A binder to this site on 3-oxoacyl-ACP reductase from Actinomycetes has to cover small nonpolar patches that lie among charged side chains, spread over loops and helices. The problem is to bury those patches without stranding a charge away from water or a partner.

Target sequence: MYCLDKKQALVLCGTRGIGLGVARSLAGYGCVVTISGNDRARAKEVAQSLPGSDNRSFACDFRNSASVGDKVADTGPYDIVLLNSPGFDPGTIDELSSLQIQQAMELMLFSIQRTVEATLPAMKKNRWGRFIGITSSSLSTPVNGLAGSTIARSAVQSYLKLLANSVSQFGVTVNHVIPGKVDTDRLRSIDVAAAEESGKSVESIKNRTLEEIPLRRYGTPEDIGELVSFLASEKADYITGAGIRCDGGYMKSI

Starting nanobody (VHH) sequence: QVQLQESGGGLVQAGGSLRLSCTTSGQIFGFVFKSWFRQAPGEEREFVGAINLLDGELLYADSVKGRFTISRDNAKNTFYLQMNSLKTEDTAVYYCAALFIDGEDDSPKRYWGQGTQVTVSS

Here is the predicted structure of the unmutated complex.
């Protein structure tokens, strides 16, 4: 039992994929969950589907980080915040313009910073809080075709570490989860498209990926949700400033 | 809006070579595959080859391996199909395609060019 009953949890980008898995897990442990998403009707539908009767939602556009901060301030306060963001378009470093770097930073770093700015004062007053980021295995082994998000998430990693150092005296912990290959609609759509583009079966595409994962399966949003729920709990009071892999052994570095 | 424009098609003798070009305009970032397909009269469109832009892997249909080569010039937003040792069976309309995946959305979107005719005479 993680003692999460009635904690107020914000799940940024909680309408699908990893964010949805986290939202379901936190609500299942008794949190009152607020979901953000880009579509108001979808976010409301998702919030109503979660365990419990008091879950909430709002819509915001992560391409405008000030708007994200404003919505978070208007809907707070929060005890637990999942610092998630939308993904950024794939592309290689030789294709990545300065404007696209700025856009990736707005979407992925500044939106998170605005959220922290809006939520941290209440956590300090209460002398308890949880920030949990979602990052990527690309932090330790940059992915050439994901240049924009790799750069932005590297900045997020540094930001979260410095934040942890600054807020620990107030009983606030700051950590991030490093997922591997997680079975989501996005990944399935990419695998189907890759099969069509290569003339190979979807099974062949999947099998190649599974060979790189020691546990020989994709993770699930629920796998990530369980780790986030533990990190959000009082049982994780001594864990801060950490990046924690939940990747089935995918990352080869120590 | 994304537009793809093929060029370089034409008539060539068996055993000869052609180089097709595909120029992308509009949005040029966010593509994960750039591909060539072809369609002979009365047949379904078939895969010829692709480049996986995430890792640089080149992929070819068995019927063209060793004869066709995909390359690109990012400065010109152009990718190429070099076709060597052409056979009459290679006669088709050749289409370039690009697969876009939005970082915020799970729905892949494929864009097609208008096609360019390649005719290989014996």
């Amino acid at each position: 039992m993680y003692c999460l009953d009635k904690k107020q949890a914000l799940v940024l980008c909680g309408t699908r994929g990893i964010g949805l898995g986290v939202a379901r897990s936190l609500a299942g442990y008794g949190c009152v969950v607020t979901i953000s998403g880009n579509d108001r009707a979808r976010a409301k539908e998702v919030a109503q589907s979660l365990p419990g009767s008091d879950n909430r939602s709002f819509a915001c556009d992560f391409r405008n980080s000030a708007s994200v901060g404003d919505k978070v301030a208007d809907t707070g306060p929060y005890d637990i915040v999942l610092l998630n963001s939308p993904g950024f378009d794939p592309g290689t470093i030789d294709e990545l313009s300065s404007l696209q770097i700025q856009q990736a930073m707005e979407l992925m770093l500044f939106s998170i910073q605005r959220t922290v700015e809006a939520t941290l004062p209440a956590m300090k007053k209460n002398r308890w809080g949880r920030f949990i980021g979602i990052t990527s295995s690309s932090l330790s082994t940059p992915v050439n075709g994901l240049a924009g998000s790799t750069i932005a998430r590297s900045a997020v990693q540094s930001y979260l570490k410095l934040l942890a150092n600054s807020v620990s005296q107030f009983g606030v912990t700051v950590n991030h989860v490093i997922p591997g290959k997680v079975d989501t609609d996005r990944l399935r759509s990419i695998d189907v498209a890759a099969a069509e583009e290569s003339g190979k079966s979807v099974e062949s595409i999947k099998n190649r990926t599974l060979e790189e994962i020691p546990l020989r399966r994709y993770g699930t949003p629920e796998d990530i949700g369980e780790l986030v729920s533990f990190l959000a709990s009082e049982k994780a009071d001594y864990i801060t400033g950490a990046g924690i892999r939940c990747d089935g052994g995918y990352m080869k570095s120590i | 809006q994304v537009q793809l424009q093929e060029s370089g098609g034409g008539l060539v003798q068996a055993g000869g070579s052609l180089r097709l070009s595909c120029t992308t305009s509009g949005q040029i970032f966010g593509f994960v595959f750039k591909s060539w397909f072809r369609q002979a009269p009365g047949e379904e469109r078939e895969f010829v080859g692709a480049i996986n832009l995430l890792d640089g892997e080149l992929l070819y249909a068995d019927s063209v391996k060793g004869r066709f080569t995909i390359s690109r010039d990012n400065a010109k937003n152009t990718f190429y199909l070099q076709m060597n040792s052409l056979k009459t069976e290679d006669t088709a309309v050749y289409y370039c395609a690009a697969l876009f995946i939005d970082g915020e959305d799970d729905s892949p979107k494929r864009y097609w060019g208008q096609g360019t005719q390649v005719t290989v005479s014996s």

Numbering is sequential along each chain and follows no antibody scheme. All structures and binding outcomes here are computed, not measured. Substitutions are always in the binder, and each design is built on and compared with the best design so far, initially the starting sequence.

Is F33->V in CDR1, together with E104->V in CDR3, an upgrade? No, it is a predicted downgrade. F33 lies against target A194 and E197, while E104 touches target P86 and hydrogen-bonds through its backbone to target R16. Valine may be too short to replace the ring, but the variant cannot be placed reliably on the target, so its contacts are unknown.

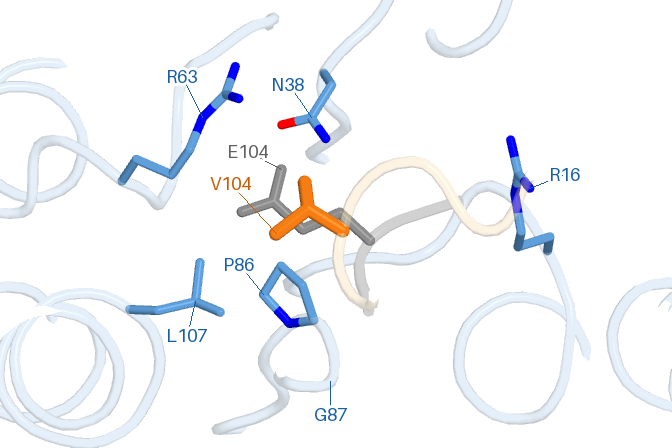
Position of E104->V near target R16, P86 and G87, with old side chains in gray, new ones in orange and target residues in blue. Dashes in these pictures mark polar contacts in a single prediction; the description keeps to bonds found in a majority of the models.

If F29->K in CDR1 and L54->D in CDR2 go into the binder, is the complex more or less stable? Less stable, by prediction. F29 rests on a patch that includes target F88, P90 and L96, and L54 makes a backbone hydrogen bond with target G145. No dependable arrangement emerges for the variant. Putting charges in place of nonpolar side chains plausibly makes burial more costly.

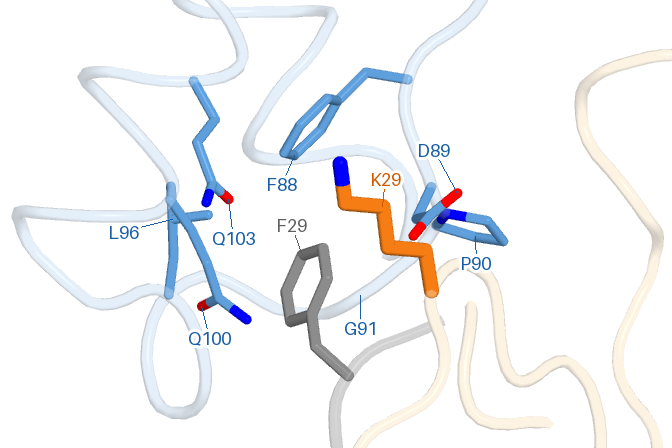
F29->K, overlaid on the earlier design's pose, near target F88, P90, L96 and Q100.

Is binding gained or reduced with L54->H and, in CDR3, D105->L? Predicted binding is reduced, and the starting sequence stays in place. L54 sits against target G145, whereas D105 only grazes target R16 and R186. The more polar histidine may suit position 54 poorly, but this complex is too uncertain to show which substitution matters.

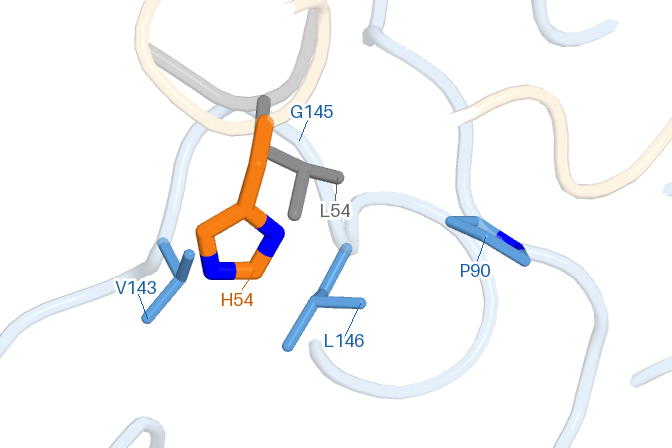
L54->H, overlaid on the earlier design's pose, near target P90, G145 and L146.

Is F33->Y, with P108->L in CDR3, an upgrade? Yes, a predicted upgrade, and both are carried forward. Y33 keeps the ring's contacts with target A194 and E197 and adds A193. L108 retains target S189 and A193 and reaches V192. Fuller coverage of this helix probably helps, even though binder F29 slips away from target P90, E95 and L96.

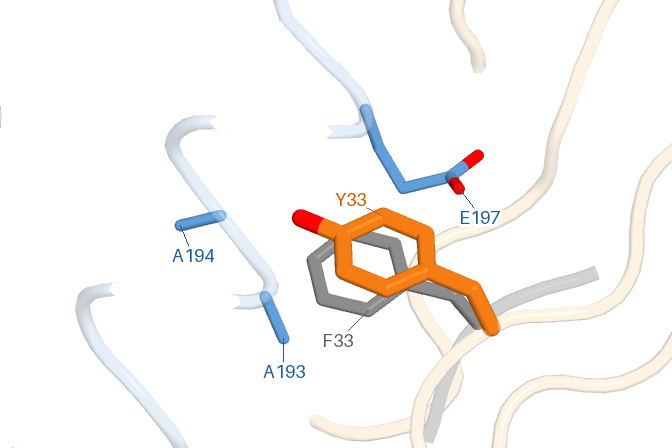
F33->Y beside target A193, A194 and E197.

With F29->S and the CDR3 substitution D106->Q, is the complex more or less stable? It is computed to be more stable, and becomes the best design so far. F29 by now touches only target D89 and Q100, and serine keeps D89. Q106 loses the salt bridges to target R16 and R186 but still lies along D185 and R186 and keeps its backbone hydrogen bond to S189. Binder I101 picks up target S189 as binder L108 releases it. These changes, mostly losses, do not readily explain the improvement.

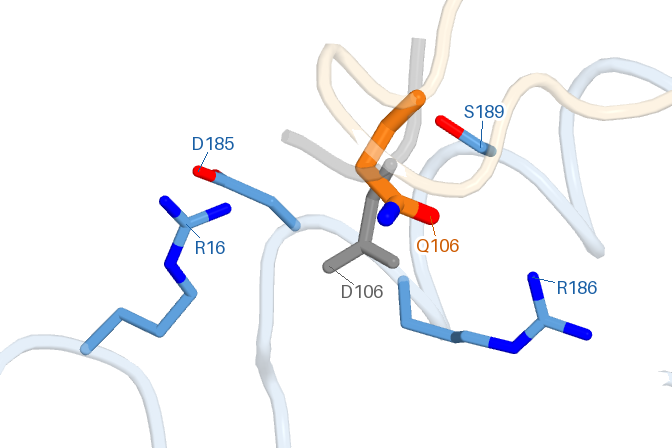
D106->Q among target R16, D185, R186 and S189.

Is binding gained or reduced with Y33->T and, in CDR2, L59->W? Reduced, according to the prediction. Threonine keeps target E197 but gives up A193 and A194. Tryptophan extends position 59 from target S198 to A194 and E197, yet that apparently fails to make up for the missing ring at 33.

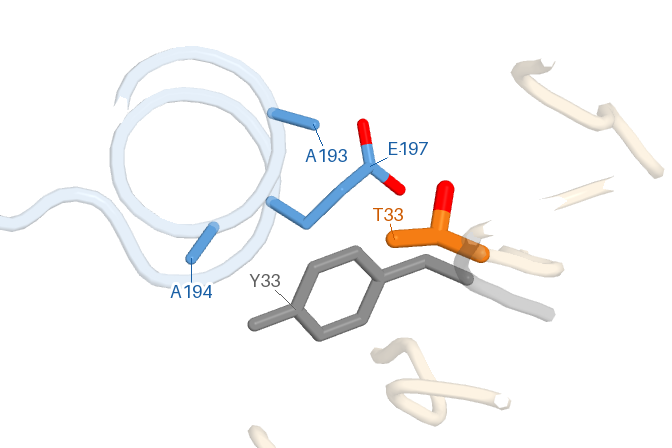
Y33->T facing target A193, A194 and E197.

Do V32->I in CDR1 and I101->L and Q106->D in CDR3 make an upgrade? Yes, a modelled upgrade, and all are kept. V32 only brushes target A193, whereas I32 settles on target P90. L101 keeps target I190 and exchanges S189 for R186. D106 restores the salt bridges to target R16 and R186 and a hydrogen bond to the R186 backbone. Elsewhere, binder S29 gains a hydrogen bond to target Q100. Both charge pairing and nonpolar fit may contribute.

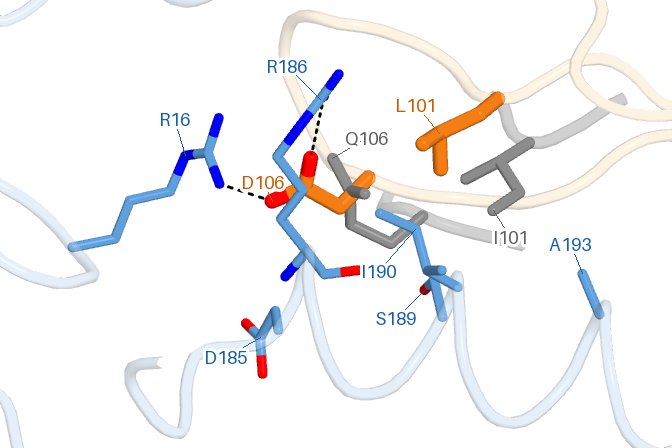
Q106->D and I101->L near target R16, D185, R186, S189 and I190.

If S29->I and the CDR2 substitution L53->I go in, is the complex more or less stable? More stable in the model, so this becomes the best design so far. I29 trades serine's hydrogen bond to target Q100 for broad contact with target F88, D89, G91, E95, L96 and Q100. Binder K34 also gains a salt bridge to target E95. Position 53 stays at the fringe, near target T92 and G145, so filling the patch at 29 seems the likelier cause.

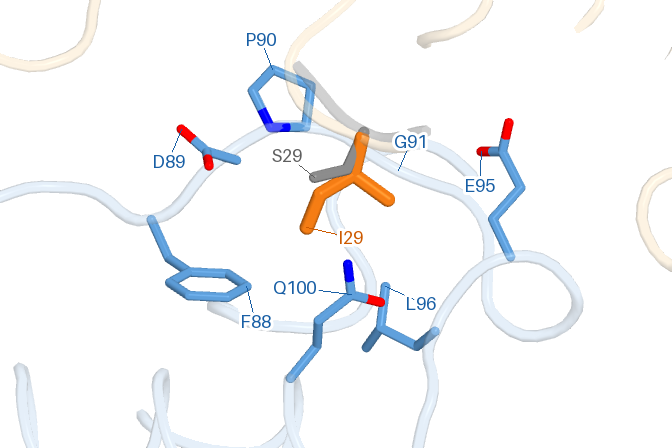
S29->I with target F88, D89, G91, E95, L96 and Q100.

Is binding gained or reduced with L54->Y and, in CDR3, L99->Y? Predicted binding is greatly reduced. Y54 keeps leucine's contacts with target P90, L146 and I190 and adds a backbone hydrogen bond to N144. Y99 reaches beyond target A193 to E196 and E197, hydrogen-bonding to E196. The added contacts do not explain the drop, though fitting bulky rings into leucine-sized spaces may carry a cost.

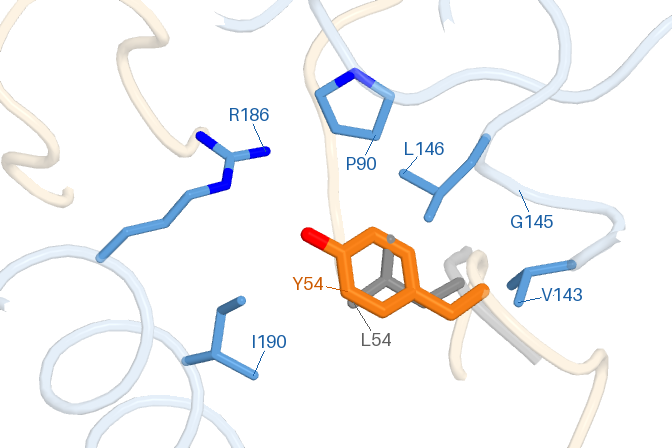
L54->Y near target P90, G145, L146 and I190.

Is Y33->R, with F100->H in CDR3, an upgrade? No, it is expected to be a downgrade. R33 forms a salt bridge with target E197 and keeps A194, but loses A193. F100 only skims target D89, and H100 has no lasting contact. The salt bridge from binder K34 to target E95 also disappears. A complementary charge at 33 may be worth less than a flat ring against the helix.

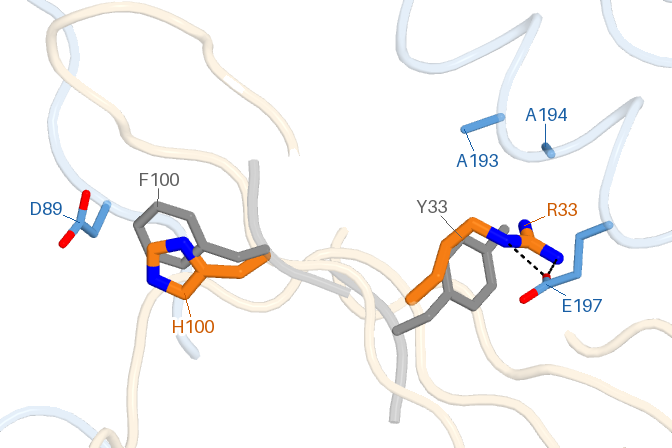
Y33->R and F100->H with target D89, A193, A194 and E197.

Do Y33->L and L54->E make the complex more or less stable? Far less stable, by prediction. L33 holds on to target A194 but loses A193 and E197. E54 preserves the backbone bond to target G145 and contact with L146, yet lets go of P90 and I190. The likely cost is thinner nonpolar coverage at both positions, plus a carboxylate in hydrophobic surroundings.

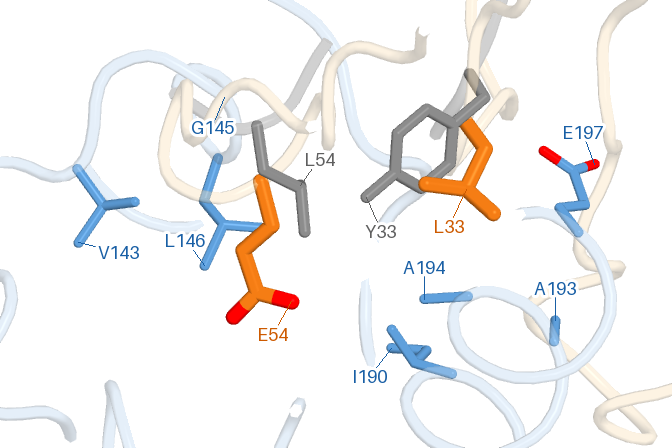
L54->E and Y33->L with target G145, L146, I190, A194 and E197.

Is binding gained or reduced with S35->D in CDR1 and L99->Y? Computed binding is sharply reduced. S35 hydrogen-bonds to target E197, and aspartate replaces that bond with a nearby negative charge, which probably repels the glutamate. Y99 again keeps target A193 and bonds to E196, while binder I29 loses target G91 and E95. Because Y99 also appears in an earlier large drop, the aspartate cannot take all the blame with certainty.

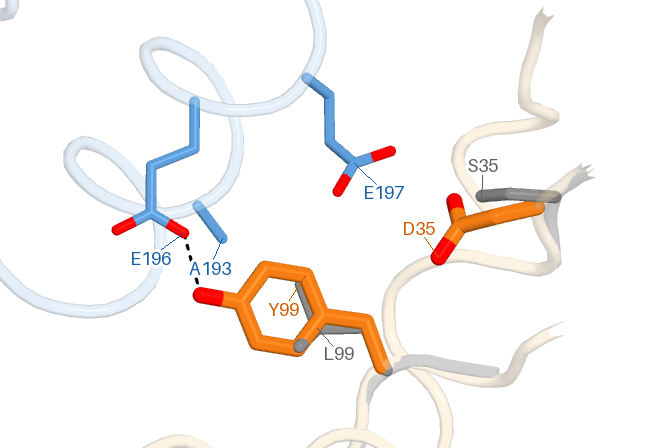
L99->Y and S35->D beside target A193, E196 and E197.

Is A50->N in CDR2, with L99->W, an upgrade? No, a modelled downgrade. A50 scarcely reaches target E197, whereas N50 hydrogen-bonds to its side chain and backbone. W99 keeps target A193, spreads onto E196 and E197, and also bonds to E197. Meanwhile, binder G30 loses its backbone bond to target P90, and binder Y33 loses target A193. The larger side chains may win their new bonds by disturbing the existing fit.

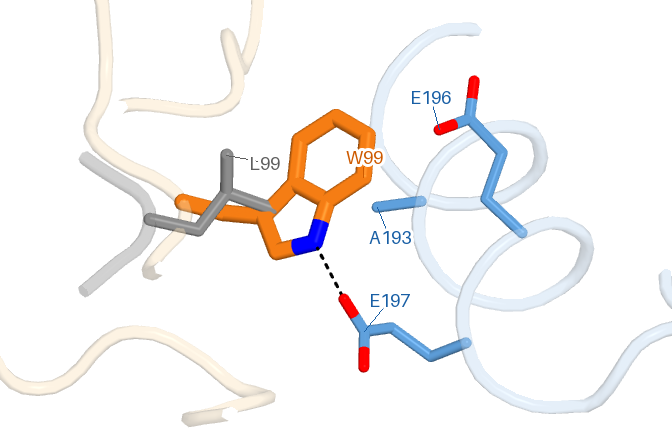
L99->W against target A193, E196 and E197.

If I28->L in CDR1 and L108->W go in, is the complex more or less stable? It is predicted to be less stable. Either residue at 28 only grazes target E95. W108 keeps target V192 and A193 but exchanges S189 for E196. Binder Y33 loses target A193 and binder L59 loses target E197, suggesting that the large ring unsettles the fit along the helix.

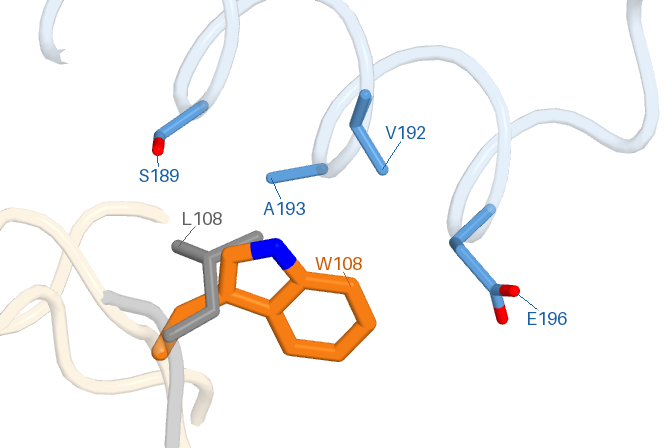
L108->W along target S189, V192, A193 and E196.

Is binding gained or reduced with L59->Y and L108->A? Modelled binding is much reduced. Y59 keeps target S198 but loses E197. Where leucine covers target S189, V192 and A193, A108 makes only glancing contact with S189. Binder D106 also loses its bond to the backbone of target R186. Uncovering the helix is a plausible cause, though tyrosine may contribute.

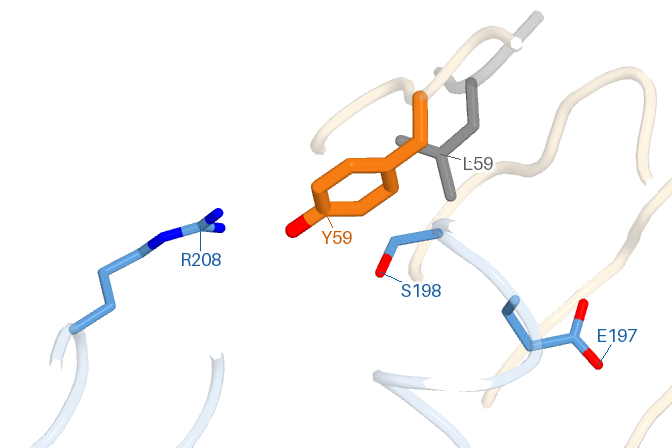
L59->Y near target E197, S198 and R208.

Are Q27->H and S35->H, both in CDR1, an upgrade? No, the prediction is a downgrade. Q27 hydrogen-bonds to target D89, while H27 finds no consistent partner. H35 keeps a hydrogen bond to target E197 and presses against it, but binder L108 loses target V192. The lost bond at 27, the extra bulk at 35, or both could be responsible.

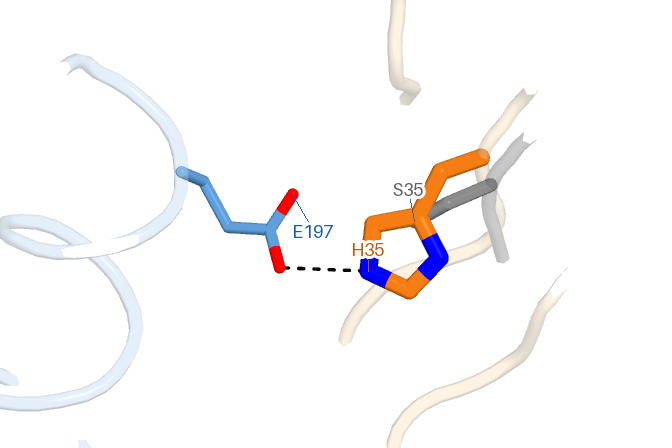
S35->H next to target E197.

The best design overall is the one that introduces S29->I and L53->I, and its predicted binding is far better than that of the start. Relative to the starting sequence, it carries F29->I, V32->I, F33->Y, L53->I, I101->L and P108->L.

Its sequence is: QVQLQESGGGLVQAGGSLRLSCTTSGQIIGFIYKSWFRQAPGEEREFVGAINILDGELLYADSVKGRFTISRDNAKNTFYLQMNSLKTEDTAVYYCAALFLDGEDDSLKRYWGQGTQVTVSS

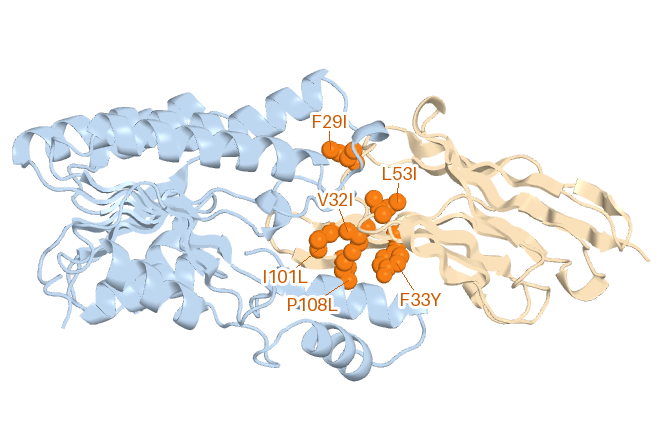
The whole final complex, with the target in pale blue, the binder in pale orange and the side chains that differ from the start as orange spheres.

The predictions favor medium-sized nonpolar side chains on this target's patches, although every preference is inferred from substitutions made in combination. Binder I29 and I32 cover the region from target F88 to Q100, and binder L54 spans target P90, L146 and I190. Along the target helix from D185 to S198, the favored binder has leucines at 59, 99, 101 and 108 and an aromatic ring at 33, preferably tyrosine.

Around these, the favored design pairs polar groups with the target's charges. Binder Q27 meets target D89, binder K34 and R72 meet target E95, the small binder S35 meets target E197, and binder R110 meets target E196 and E197. Binder D106 pairs with target R16 and R186, though glutamine there also appears in an improved design.

The predictions argue against acidic residues at binder positions 35 and 54, losing the ring at 33, shrinking 108 to alanine, and placing large aromatics at 54, 59, 99 or 108, even where they add contacts.